Biochemist: The target is a protein adenylyltransferase.

Target sequence: MKKSLSDIKEILKKHEEELKEKYKIKEIGIFGSYLRGEAKESSDVDILVEFRPDAKISLLDFVELENYLSELLGVKVDLVERSALKQRIGKQILNEVIYL

Starting minibinder sequence: SLRELRRRGERIRMRIIVQTPEGIRVYFYEAEKEDKDELLDIAEEVEREPGAKVILDIAGEKMRILPSMLRRYLEDFFAEYIQ

Structure prediction before any mutation:
């Protein structure tokens, strides 16, 4: 069952304050195929996150956050941390990302 | 399978998740031939970072990988699946 971009945004907004507090998130956004209207039934939801400067996020914490988001949205989530925006694809992501 | 994704013309999604004492970095690619050199450069840099821990995620399958093995794995991945 495929959720729409609007559904995904609504779920994220409903939980935004909890997510930001629990995981010390400064910004959270959606990018990729769901944003471009190209999502298929099997498409992952691409989420960009920036953690607050005081966040001490371990590898386990990051994977747990990604899994939690997948459960919350009912679709597989690919979580990307803001530092990835320095690579070739980073310019594309910055131009298309929609923040909550 | 990865070969089935390539036959359908779908790009293979890849993330390299790196933790160091300084924090988390996540490299994201929809892997293409042109990305190989940059990804190998990332692997070489990660190999030299003290204390680095790495998860390689290819098409949704995550594996923990030693930083010293990341470059070789990526070379094999590109040779096998990205032509």
């Amino acid at each position: 069952m495929k959720k729409s971009l609007s559904d995904i945004k609504e779920i994220l907004k409903k939980h935004e304050e909890e997510l930001k507090e629990k995981y010390k998130i400064k910004e959270i956004g959606i990018f990729g195929s769901y944003l471009r209207g190209e999502a298929k039934e099997s498409s992952d939801v691409d989420i960009l996150v920036e953690f607050r400067p005081d966040a001490k996020i371990s590898l386990l914490d990051f994977v747990e956050l990604e899994n939690y988001l997948s459960e919350l949205l009912g679709v597989k989530v690919d979580l990307v941390e803001r530092s990835a925006l320095k690579q070739r694809i980073g310019k594309q992501i910055l131009n298309e990302v929609i923040y909550l | 399978s990865l070969r089935e994704l390539r036959r359908r013309g779908e790009r293979i999604r890849m993330r390299i998740i790196v933790q160091t004492p300084e924090g988390i970095r996540v490299y994201f690619y929809e892997a293409e031939k042109e990305d190989k050199d940059e990804l190998l450069d990332i692997a070489e840099e990660v190999e030299r970072e003290p204390g680095a821990k790495v998860i390689l995620d290819i098409a949704g399958e995550k594996m923990r990988i030693l930083p010293s093995m990341l470059r070789r794995y990526l070379e094999d991945f590109f040779a096998e699946y990205i032509q």

Structural biologist: All the structures and binding outcomes here are computed predictions, not measurements.

Biochemist: What does E38D, in the binder's second helix, do?

Structural biologist: It ranks about the same, so the starting sequence remains the working design. Binder E38 only grazes target Q87 and R88, and the shorter aspartate makes no lasting contact, so there is probably little to lose.

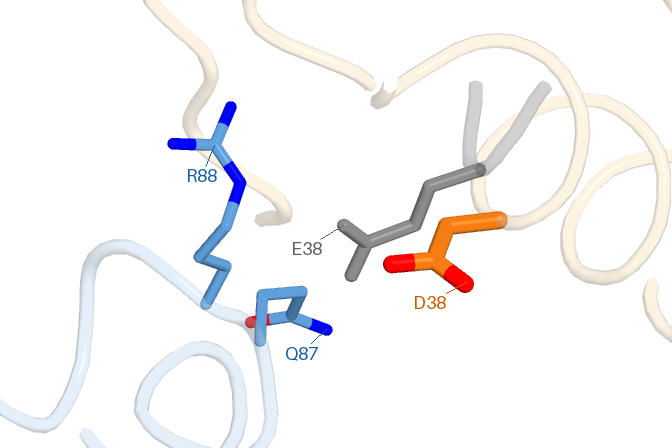
E38D near target Q87 and R88, with the old side chain gray, the new one orange and target residues blue. In every panel, a dashed line is a polar contact in that particular model; the text counts only contacts that most of the models share.

Biochemist: How about E10Y+R15L+F28Y?

Structural biologist: That variant is predicted to bind worse and is dropped. Binder E10, in a loop, only brushes target K40. On the first strand, binder R15 forms salt bridges with target E66 and D78, and on the second, F28 rests against target F31, V80 and I89. Losing the charge or adding a hydroxyl to that hydrophobic patch could hurt, but the variant cannot be placed reliably.

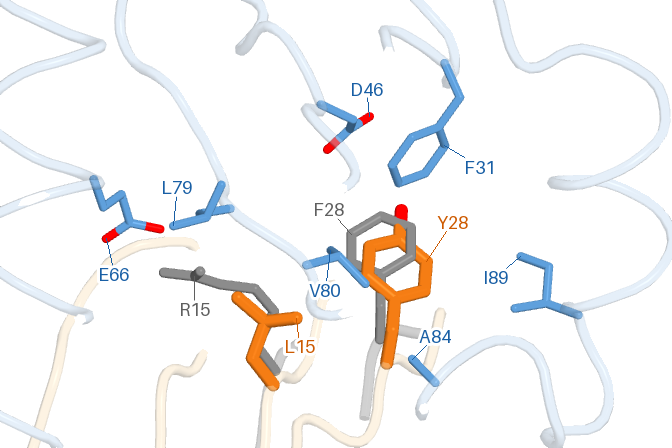
F28Y and R15L among target F31, E66, V80 and I89.

Biochemist: And R13K, on the first strand?

Structural biologist: Predicted binding is essentially unchanged, and R13 stays. The arginine pairs with target D44, D46 and D78, while lysine keeps D46 and D78. The bridge to D44 therefore seems dispensable.

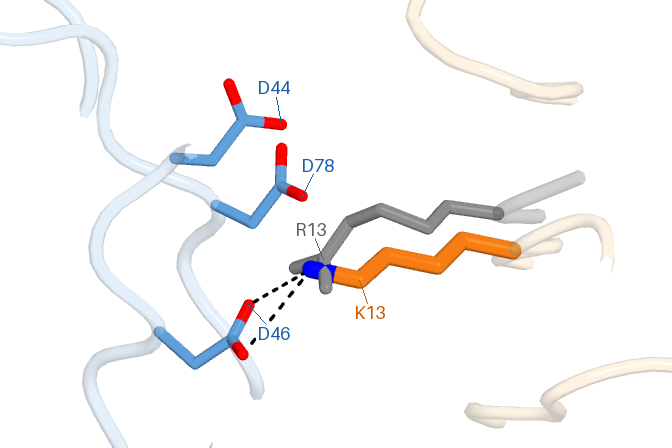
R13K beside target D44, D46 and D78.

Biochemist: What happens with I55L, on the third strand?

Structural biologist: It is predicted to strengthen binding and enters the working design. Both side chains lie against target L59, though leucine's branching may fit better. Elsewhere, binder Y27 moves from target Q87 to A84, and binder E38 takes up contact with Q87 as binder Y29 loses it.

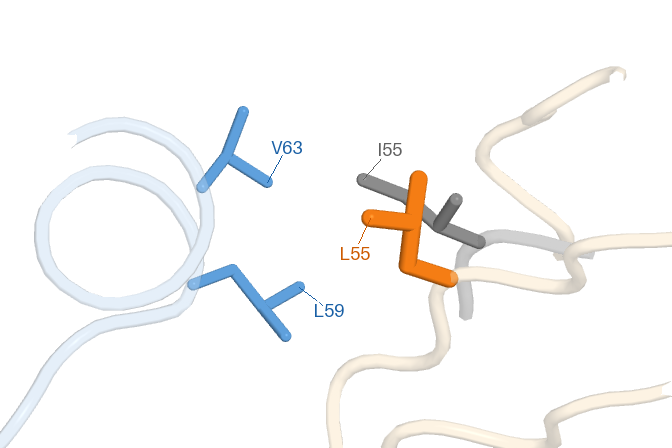
I55L next to target L59 and V63.

Biochemist: How does I24T+R25E+R64K compare?

Structural biologist: It ranks far lower and is set aside. Binder I24, on the second strand, nestles among target I57, L59, F62 and E81. Its neighbor R25 touches target A84, and binder R64, on the fourth strand, meets target L59. Threonine may be too polar for that largely hydrophobic site, but there is no dependable model, and no mutation can be singled out.

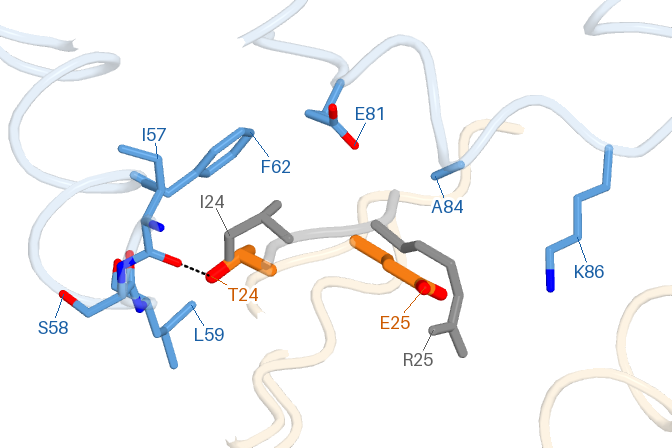
I24T and R25E with target I57, L59, F62, E81 and A84.

Biochemist: What about Q19Y, on the first strand?

Structural biologist: It is predicted to bind far worse, so glutamine stays. Binder Q19 fits against target S58 and L59 and hydrogen bonds to the L59 backbone. The variant's placement is uncertain, but a bulky ring plausibly cannot reproduce that close fit.

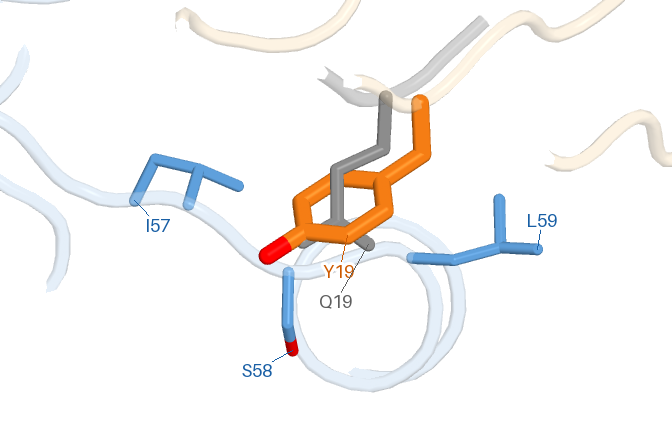
Q19Y beside target I57, S58 and L59.

Biochemist: And K62A, on the fourth strand?

Structural biologist: This is predicted to weaken binding greatly and is not kept. Binder K62 forms a salt bridge with target E66, which alanine cannot do. That suggests the charge pair matters, although the mutant complex has no trustworthy structure.

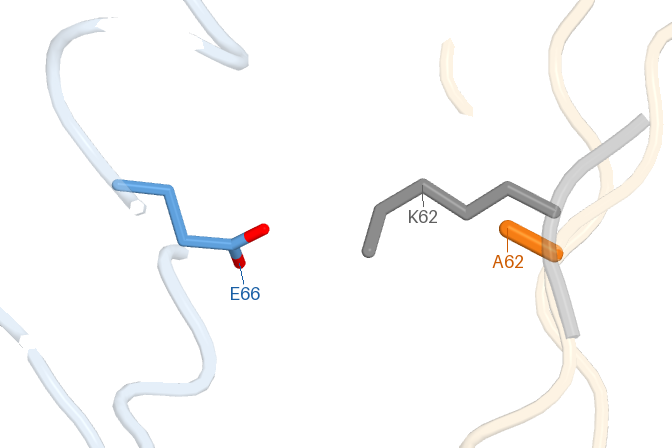
K62A opposite target E66.

Biochemist: Where does R6L+Q19E+E61R rank?

Structural biologist: It ranks higher and becomes the working design. Binder E19 keeps glutamine's contacts with target S58 and L59, including the backbone hydrogen bond. Binder positions 6, in the first helix, and 61, on the fourth strand, make no persistent target contact before or after. The contacts do not explain the gain.

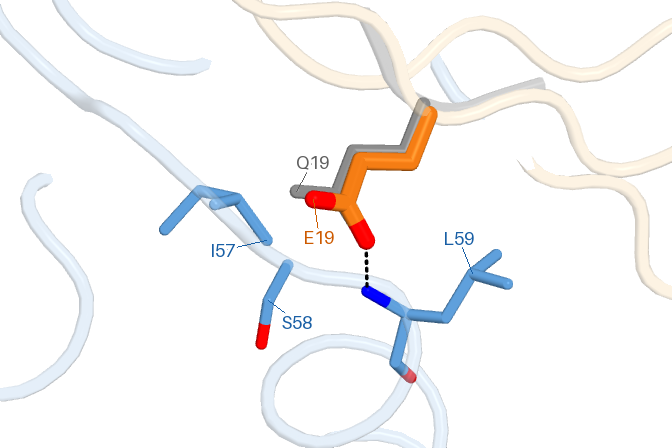
Q19E alongside target I57, S58 and L59.

Biochemist: What comes of R13N+D35K+V54F?

Structural biologist: It is predicted to bind far worse and is discarded. Binder R13 pairs with target D46 and D78, binder D35 in the second helix pairs with target R88, and binder V54 on the third strand skims target L59. No reliable arrangement emerges for the variant. Lost salt bridges, repulsion from R88 or crowding by phenylalanine could each contribute.

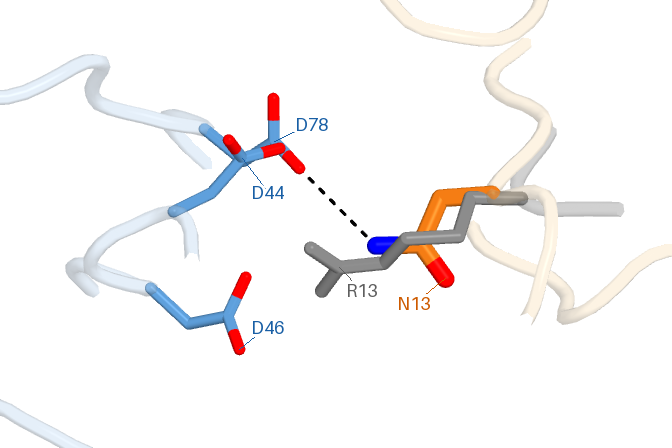
R13N near target D44, D46 and D78.

Biochemist: What does R15E do by itself?

Structural biologist: It ranks far lower, so R15 stays. The arginine bridges to target E66, leans on D78 and hydrogen bonds to the L79 backbone. Glutamate loses these contacts and puts a negative charge near E66. The binder's second strand gains backbone hydrogen bonds, but they apparently cannot offset the charge reversal.

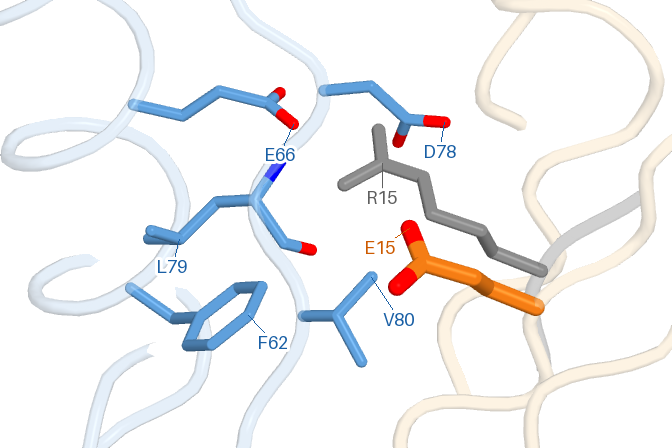
R15E among target E66, D78 and L79.

Biochemist: And E19Q+I24V+V26T?

Structural biologist: Together they are predicted to weaken binding, and none is kept. Binder position 19 retains its contacts. The smaller V24 keeps target I57 and F62 and adds S58, but loses F51, L59 and E81. Along the same strand, binder T26 gains a hydrogen bond to the target E81 backbone but loses valine's contact with F62. Reduced hydrophobic packing is a plausible cause.

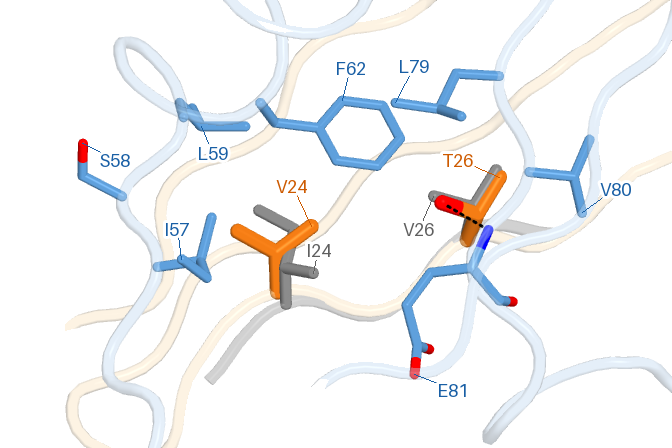
I24V and V26T with target I57, L59, F62, V80 and E81.

Biochemist: How does E38F+L55F+R64Q fare?

Structural biologist: It ranks far lower, leaving the working design unchanged. Binder E38 lies against target Q87, while binder L55 and R64 both meet target L59. Phenylalanine at 55 might overfill that space, but the new complex is too uncertain to tell.

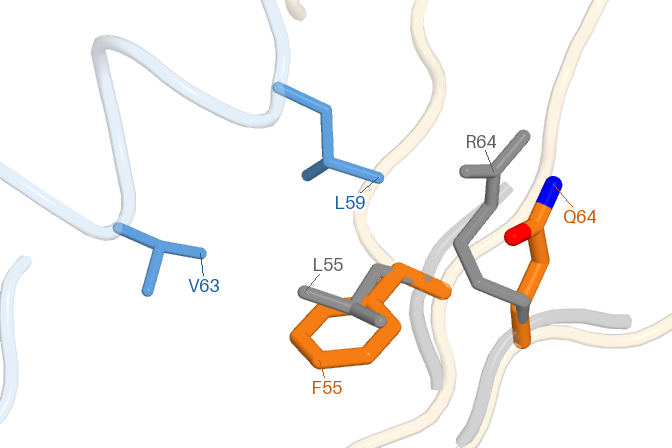
L55F and R64Q near target L59 and V63.

Biochemist: What about R15K?

Structural biologist: It is predicted to bind better and is carried forward. Lysine keeps the links to target E66 and the L79 backbone, and forms a salt bridge with D78, which the working design's arginine only rests against. Binder V26 also gains backbone hydrogen bonds to target S83 and A84, while losing V80. Given the leucine and glutamate variants, position 15 seems to need a positive charge.

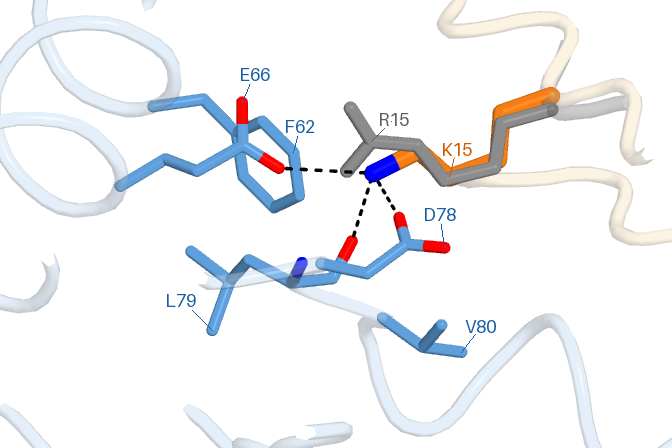
R15K among target E66, D78 and L79.

Biochemist: And V54A?

Structural biologist: That ranks lower, so valine stays. Either residue makes only glancing contact with target L59, so the interface offers no clear explanation. Valine suits strands better than alanine and may support the binder's own fold.

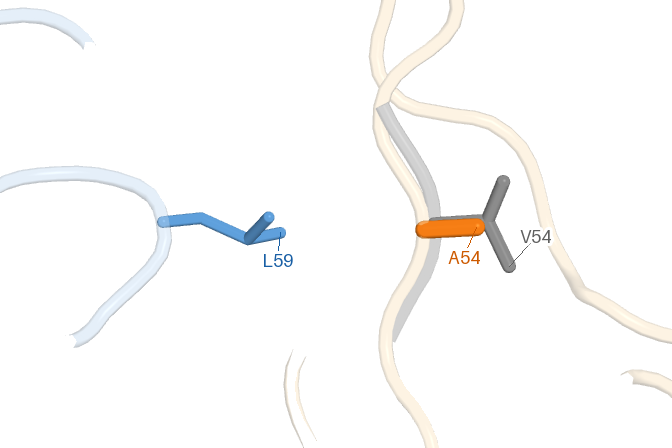
V54A near target L59.

Biochemist: What is the prediction for R25K+V26I+D35G?

Structural biologist: It is predicted to bind far worse and is dropped. Binder position 25 stays marginal, and I26 keeps valine's contacts while adding a backbone hydrogen bond to target Q87. However, binder G35 loses the salt bridge to target R88, and binder F28 loses target F31. Glycine can also loosen a helix, so D35G is a suspect, though it is not isolated.

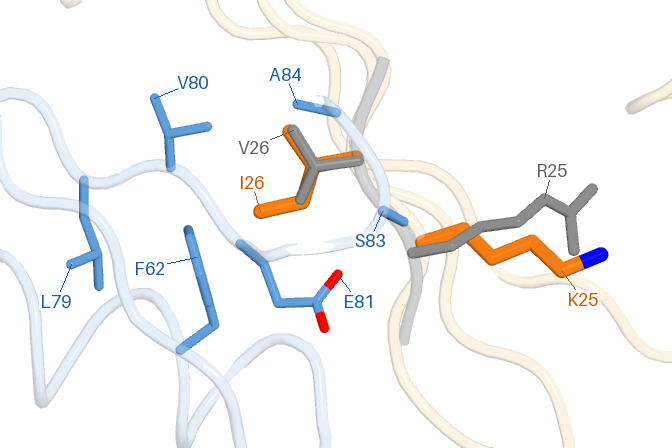
V26I and R25K beside target F62, E81, S83 and A84.

Biochemist: How about V26K alone?

Structural biologist: It ranks far lower, and V26 is retained. The valine sits against target F62 and E81, with its backbone bonded to S83 and A84. The lysine variant has no convincing placement, but a long, charged side chain probably suits the surface of F62 poorly.

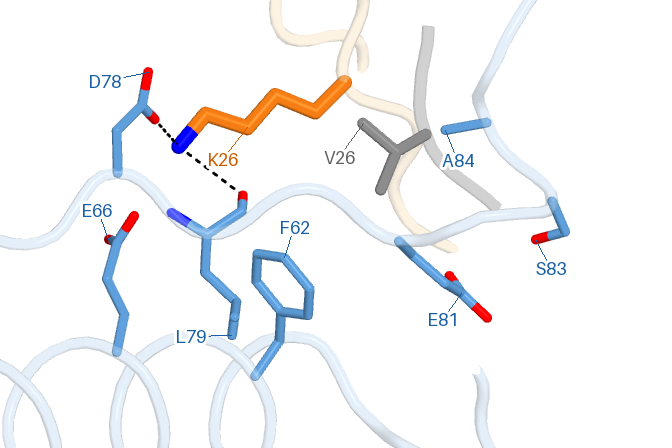
V26K with target F62, E81, S83 and A84.

Biochemist: What does A31V+A59S+R64Y do?

Structural biologist: It is predicted to strengthen binding and becomes the working design. In the binder's loops, position 31 still has no stable target contact, and 59 still just grazes target K76. Binder Y64 meets target L59 as arginine does, perhaps offering it a better hydrophobic surface. Binder E32 also gains a salt bridge with target R88. No single mutation can take the credit.

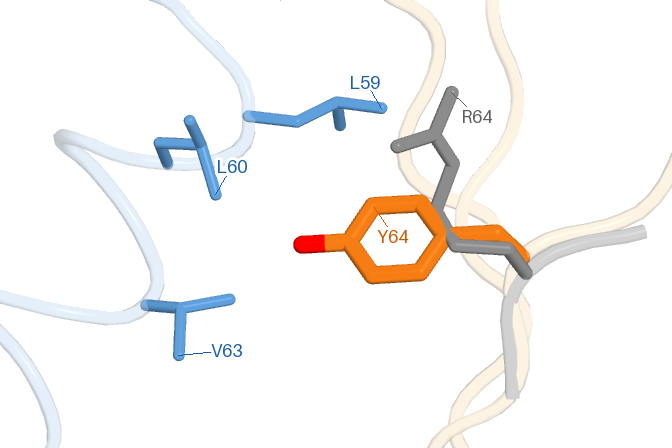
R64Y next to target L59, L60 and V63.

Biochemist: Which design is best overall?

Structural biologist: That one, which ranks far higher than the start and carries R6L+R15K+Q19E+A31V+I55L+A59S+E61R+R64Y.

Final sequence: SLRELLRRGERIRMKIIVETPEGIRVYFYEVEKEDKDELLDIAEEVEREPGAKVLLDISGRKMYILPSMLRRYLEDFFAEYIQ

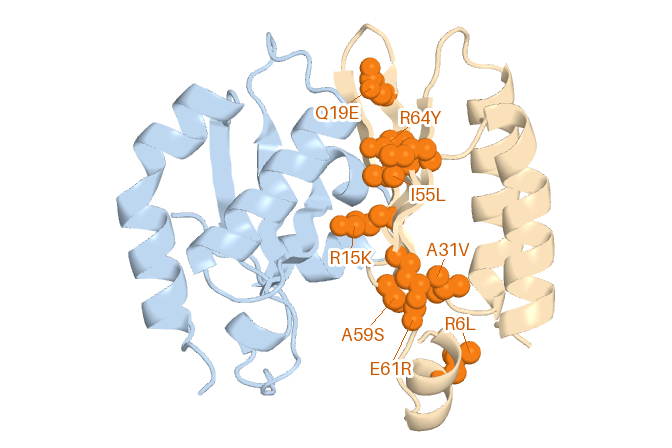
The whole final complex, with the target pale blue, the binder pale orange and side chains that differ from the start as orange spheres.

Biochemist: So what does this target want from a binder?

Structural biologist: The predictions favor hydrophobic packing flanked by complementary charges. Binder positions 13, 15 and 62 should be positive, facing target D46, D78 and E66. Arginine or lysine serves at 13, and lysine is preferred at 15. Acidic binder residues at 32 and 35 complement target R88.

Around target L59 and F62, the favored binder presents I17, I24, V26, L55 and Y64, while its F28 covers target F31, V80, I89 and I93. Glutamate or glutamine at binder position 19 reaches the target L59 backbone, and the binder's backbone at 26 bonds to target S83 and A84.

The predictions argue against removing or reversing the positive charges, and against tyrosine at 19, lysine at 26 or alanine at 54. Smaller or polar residues at 24, phenylalanine at 55 and loss of the acid at 35 also look unfavorable, though that evidence comes only from combined mutations.